The binder covered a mostly helical surface of an ArsR family transcriptional regulator from Aureispira, where leucines, alanines and cysteines lay alongside a few charged side chains.

Target: MKEEIKIEKKTSLSPDQLEFAASILKAVAHPIRLSILQLLDNEDRLSVNEICQRINSEQSLTSHHLSNMKLKGILGNKREGQRVYYYLKLPALNNLLSCLDTCVNCF

Starting minibinder, 89 residues: PSSIERKRMMILAGLLAFPMVAFPDGVENEENDAFLKQGLSVMLEGTEEEADEMLDRFREMANSPDPEVRATGRKMMAFAEAMDEKLSQ

The predicted pose of the binder on its target:
């Protein structure tokens, strides 16, 4: 009996999973956020100050983007002493991360 | 990367451009949201034929008589083609 492979419902993604994926894509579709993701793909973690220096952006603006991406579950953070370090939390975005240089360069 | 992986990356690149152009004021739009979800479904789980069809849809947008759709499609195709060139090394 073939019941499942049949097709129109071949995708294993639920509507909630697609909604979440769309939310993530919209959250990362910003040049500054893509630059942050590229840095954190290449590093285990970075402090807010280190990120600001690398992308040449102000701390308040950078912190805004970092906080938003953390709220969306894209990044995690950890306080160690007086510094807060950010890191990538969603390794399931490997396909996106592998193209970040190309996407950033298109802007 | 395999042929399907390359096409998935092209779709992802085009889909990154889409919200930057299609939602400039952050205004929600159900039709644009549905398009985004359809593209993500193809990128994540689509067959190579479905990926080809999605990329053709990006090209059709880039040639649309509607100037807003055309501008969006051209930006999406610019991203997708830049990705393809990088991966075709």
């Amino acid at each position: 009996m073939k019941e499942e492979i049949k097709i129109e419902k071949k995708t294993s993604l639920s509507p909630d999973q697609l909604e979440f994926a769309a939310s993530i894509l919209k959250a990362v579709a910003h040049p500054i956020r893509l630059s942050i993701l590229q840095l954190l793909d290449n590093e285990d973690r970075l402090s807010v100050n280190e990120i600001c220096q690398r992308i040449n952006s102000e701390q308040s603006l950078t912190s805004h983007h970092l906080s938003n991406m953390k709220l969306k579950g894209i990044l995690g953070n950890k306080r160690e002493g007086q510094r807060v370090y950010y890191y990538l939390k969603l390794p399931a975005l490997n396909n996106l991360l592998s193209c970040l240089d190309t996407c950033v360069n298109c802007f | 990367p395999s042929s399907i992986e390359r096409k998935r990356m092209m779709i992802l690149a085009g889909l990154l451009a889409f919200p930057m152009v299609a939602f400039p004021d952050g205004v929600e739009n159900e039709e644009n949201d549905a398009f985004l979800k359809q593209g993500l479904s193809v990128m994540l789980e689509g067959t190579e034929e479905e990926a080809d069809e999605m990329l053709d849809r990006f090209r059709e947008m880039a040639n649309s008589p509607d100037p807003e759709v055309r501008a969006t499609g051209r930006k999406m195709m610019a991203f997708a083609e830049a990705m393809d060139e990088k991966l075709s090394q």

The binder's helix 2 ran along the target from S12 to K26, helix 1 reached across target L25, A29 and C99, and helix 4 lay against the target's C-terminal end. All structures and binding outcomes described here came from a model's predictions, with no laboratory measurement.

## Mutant 1: F23Y/E45L

F23Y/E45L gave a predicted gain over the starting design and became the current lead. In a binder loop, tyrosine rested against target K26 as phenylalanine had. On helix 2, E45 had met only target S12, whereas leucine also reached T11 and L13. Added nonpolar contact may have helped, but neither mutation was tested alone.

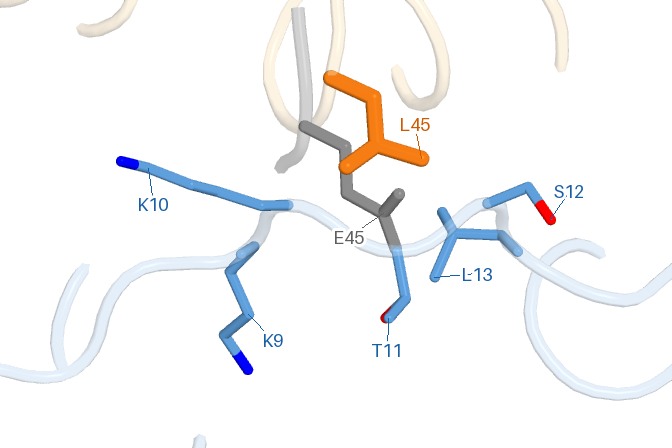
E45L beside target T11, S12 and L13, with the old side chain gray, the new one orange and target residues blue. Only one of the repeated predictions is pictured each time, with dashes for its possible hydrogen bonds; the discussion ignores those that don't recur across predictions.

## Mutant 2: L12V/L36A/L45M

L12V/L36A/L45M brought a large predicted loss and was dropped. In the lead, binder L12 touched target N95 and C99, L36 covered target A22, L25 and K26, and L45 met the target's S12 loop. The mutant could not be placed reliably, so lost hydrophobic packing at 12 and 36 was only a plausible cause.

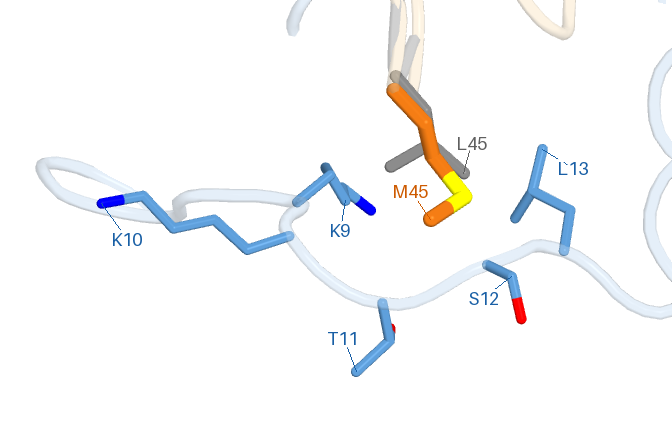
L45M near target T11, S12 and L13, with the mutant superimposed on the lead's pose.

## Mutant 3: D33Y/L44F/L45M

With D33Y/L44F/L45M, the design was far less likely to bind, by the model, and the lead stood. These helix 2 mutations removed the charge that paired with target K26, enlarged the side chain against target L13 and altered its neighbor. No dependable complex emerged to show which mattered.

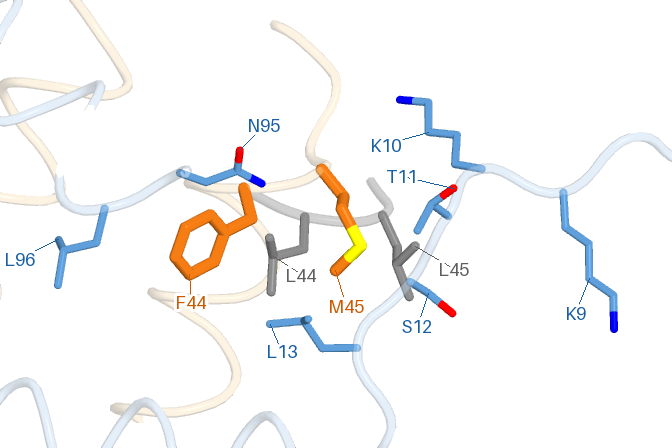
L44F and L45M with target S12, L13, N95 and L96.

## Mutant 4: P19A

P19A was predicted to boost binding and was carried forward. The helix 1 proline had contacted target K26 and A29, while alanine only grazed A29; binder L12 also regained a starting contact with target L96. Proline lacks the backbone NH used in helical hydrogen bonds, so alanine may have steadied the helix.

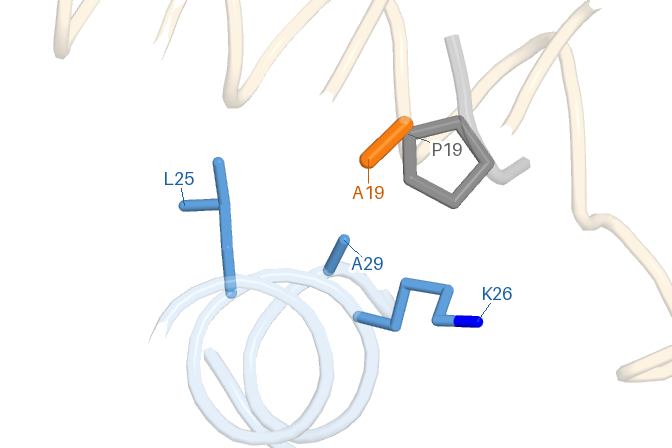
P19A beside target L25, K26 and A29.

## Mutant 5: L16N/Y23T/L40A

L16N/Y23T/L40A sharply diminished predicted binding and was discarded. Binder L16 had nestled against target L25, A29 and L34, Y23 against target K26, and L40 against target A21, A22 and L25. Smaller or more polar side chains probably covered this largely hydrophobic surface poorly, though the model offered no trustworthy arrangement to inspect.

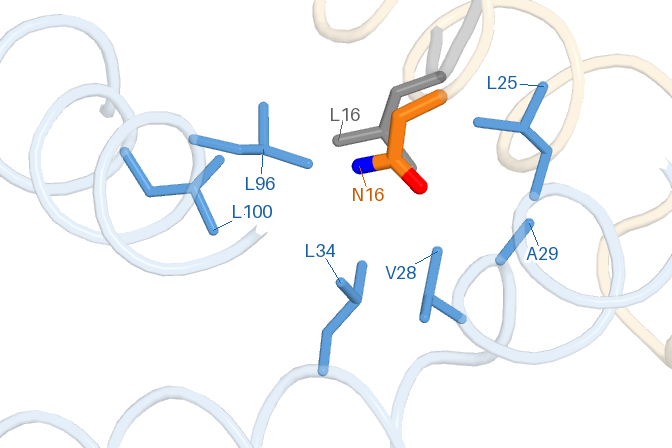
L16N among target L25, A29, L34 and L96.

## Mutant 6: L16I/A19K/A82Y

For L16I/A19K/A82Y, the predicted loss was large, leaving the lead unchanged. Binder L16 had occupied the target's L25, A29 and L34 patch, while A19 and A82 had skimmed target A29 and C103, respectively. Altered branching or added bulk could have spoiled the fit, but the mutant's placement was too uncertain to tell.

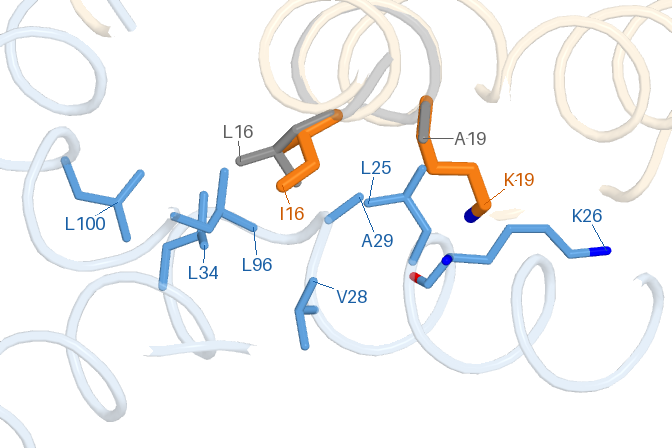
L16I and A19K near target L25, K26 and A29, with the mutant overlaid on the lead's pose.

## Mutant 7: F79V

F79V made binding more likely, by the model, and gave the next lead. On helix 4, phenylalanine had touched target C103 and F107; valine met C103 and C106. Binder L12, A17 and M20 picked up contacts with target N95, F107 and H30, respectively, suggesting that a smaller hydrophobic residue let helix 1 settle closer.

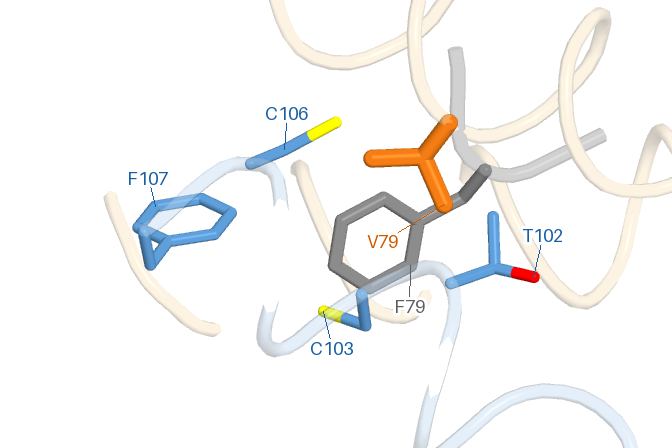
F79V beside target C103, C106 and F107.

## Mutant 8: K37P

K37P produced a predicted loss and was not kept. Proline retained contact with target A22 but gave up lysine's salt bridge to target E19. Binder D33 also lost its bridge to target K26, and L36 its contact with target A22, consistent with proline distorting helix 2.

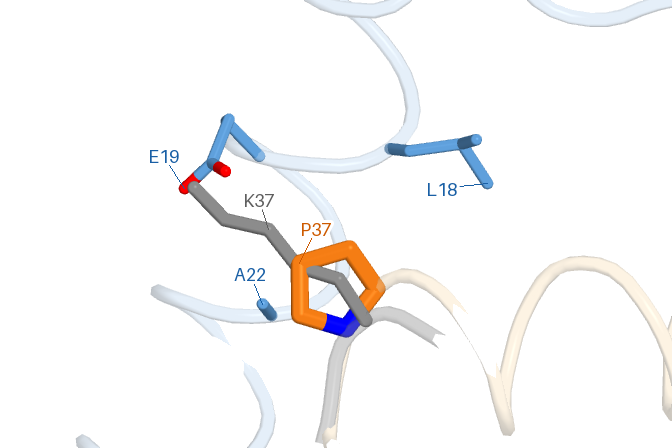
K37P facing target L18, E19 and A22.

## Mutant 9: E5D

E5D left predicted binding about the same, so the lead remained. Neither acidic side chain at this helix 1 position engaged the target consistently, which probably made their length unimportant.

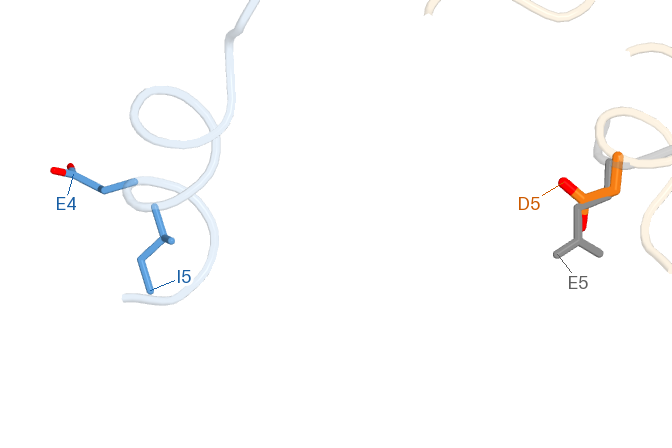
The binder's E5D with target E4 and I5.

## Mutant 10: S2F/E5D/M20F

S2F/E5D/M20F was predicted to diminish binding and was set aside. Binder positions 2 and 5 had no lasting contacts before or after. F20 kept methionine's target partners, A29, H30, P31, L34 and F107, but binder L16 lost target L34 and L96. The rigid ring may have disturbed neighboring packing, although its effect was not isolated.

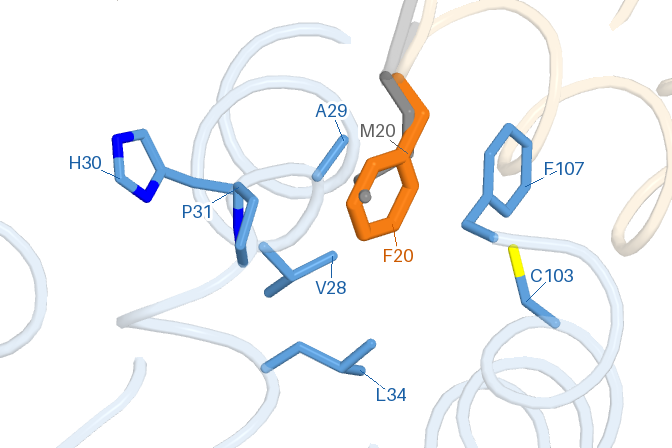
M20F among target A29, H30, P31, L34 and F107.

## Mutant 11: L12Y

L12Y caused a large predicted loss, and leucine stayed. From helix 1 it had reached target N95, L96 and C99; tyrosine kept only L96, and binder M20 lost target H30. The site seemed ill suited to a bulky ring with a polar tip.

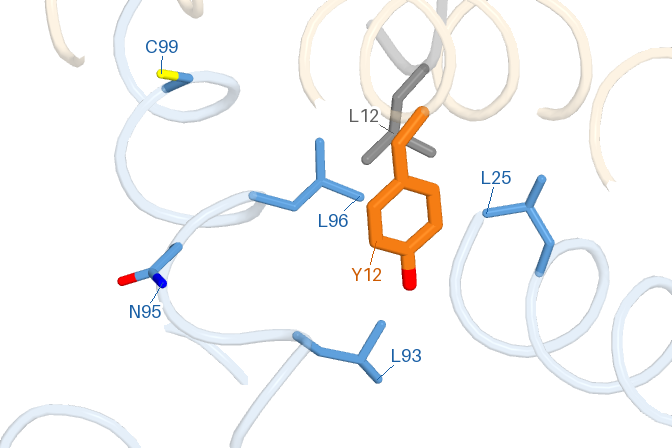
L12Y beside target N95, L96 and C99.

## Mutant 12: L45E/V79F

L45E/V79F, restoring two starting residues, was less likely to bind, by the model, and was dropped. E45 kept leucine's contacts with target S12 and L13 and added a hydrogen bond to the L13 backbone. F79 traded target C103 and C106 for F107, from which binder A17 and K75 parted. That shift suggested crowding by the ring, though either mutation could have contributed.

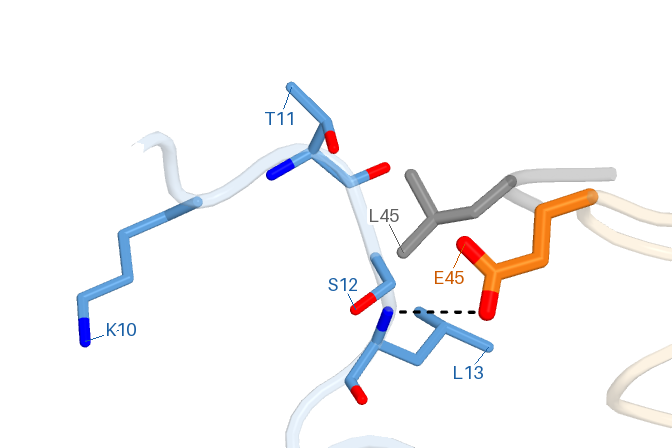
L45E beside target T11, S12 and L13.

## Mutant 13: A13S/V27A/A78E

A13S/V27A/A78E yielded a predicted gain and became the current lead. Binder S13 brushed target C99, as alanine had, and also T102, while loop position 27 still lacked a regular partner. E78 leaned on target C106 more fully than alanine, and binder K75 gained a hydrogen bond to that cysteine's backbone. Helix 4 may have been better seated, but no single mutation could be credited.

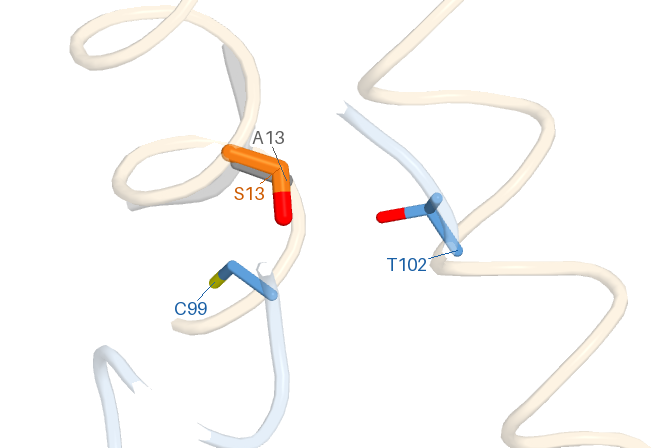
A13S near target C99 and T102.

## Mutant 14: L40G

L40G made the design far less likely to bind, by the model, and was rejected. Leucine's contacts with target A21, A22 and L25 vanished, and binder L16 and L36 also lost target L25. Glycine probably left a cavity in this hydrophobic cluster and may have loosened helix 2.

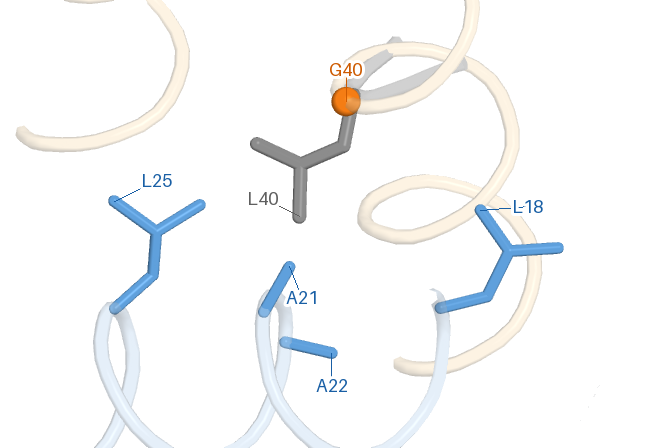
L40G opposite target A21, A22 and L25.

## Mutant 15: V79E

V79E was predicted to diminish binding greatly, so valine was retained. Glutamate gave up target C103 and C106 and scarcely reached F107. Binder L12, L16 and A17 lost target N95, L34 and F107, respectively. The cost of burying a charge among nonpolar side chains was a likely cause.

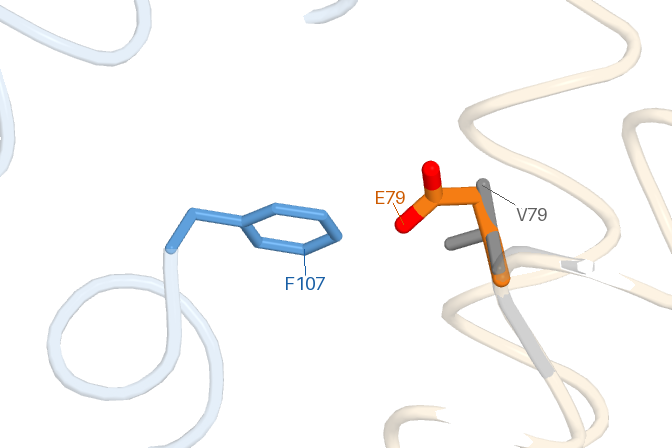
V79E near target F107, with the earlier binder superimposed on the new pose.

## Mutant 16: Q38E/S41A

Q38E/S41A made little difference to predicted binding and was not adopted. Binder position 38 had no persistent contact either way, and alanine at 41 met target L18 as serine had, suggesting that the hydroxyl was dispensable. Binder S13 made fuller contact with target C99, without evident benefit.

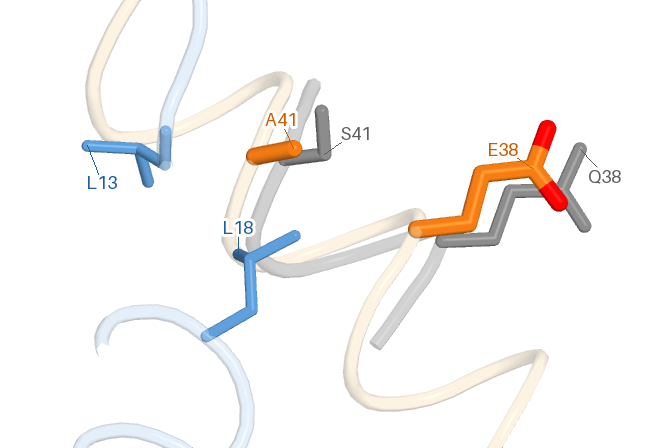
S41A and Q38E with target L13 and L18.

## Mutant 17: Q38E

Q38E alone was essentially neutral for predicted binding, and the lead was kept. Neither glutamine nor glutamate held contact with the target, so the added charge on helix 2 apparently had no partner there.

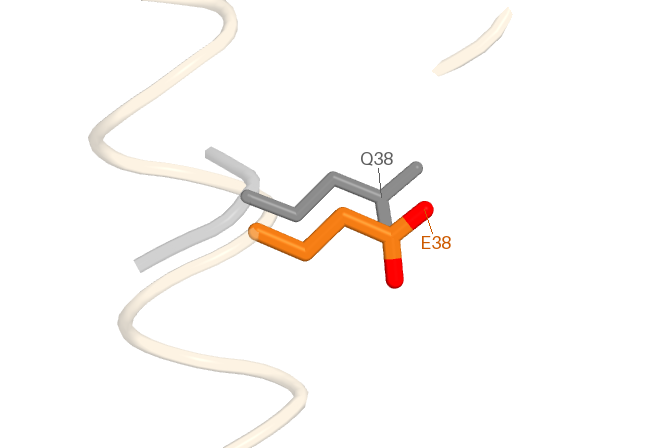
Q38E, with no target residue near enough to be drawn.

## What the predictions favored

The best design was mutant 13, carrying A13S/P19A/F23Y/V27A/E45L/A78E/F79V. It showed a large predicted gain over the start, and its interface was modelled with confidence.

Final sequence: PSSIERKRMMILSGLLAFAMVAYPDGAENEENDAFLKQGLSVMLLGTEEEADEMLDRFREMANSPDPEVRATGRKMMEVAEAMDEKLSQ

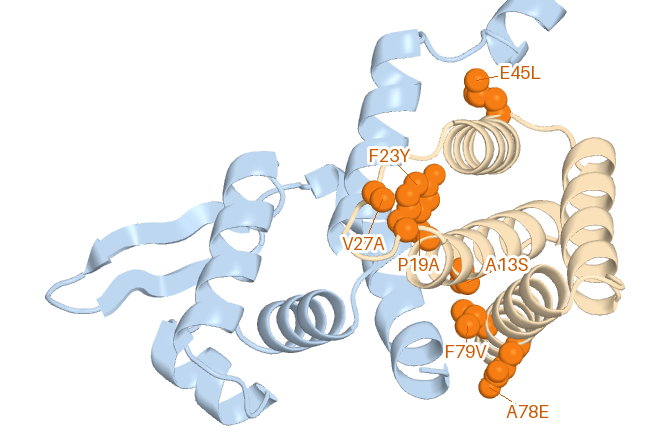
The final complex, with the target pale blue, the binder pale orange and side chains that differ from the start as orange spheres.

The predictions favored an aliphatic core: binder L16, L36 and L40 around target L25, binder L12 against target L96 and C99, and flexible M20 between target A29 and F107. Single mutations gave the clearest support for leucine at binder positions 12 and 40, compact, nonpolar valine at 79, and alanine over proline at 19.

Around that core, binder E28 and D33 paired with target K26, and binder K37 with target E19. Binder Y23, L45 and E78 were favored only within combinations, while the mutations tried at 5, 38 and 41 mattered little.

By the model, the things to avoid in the binder were proline at 19 or 37, glycine at 40, an aromatic ring at 12 or 79, and a negative charge facing target C103 from position 79.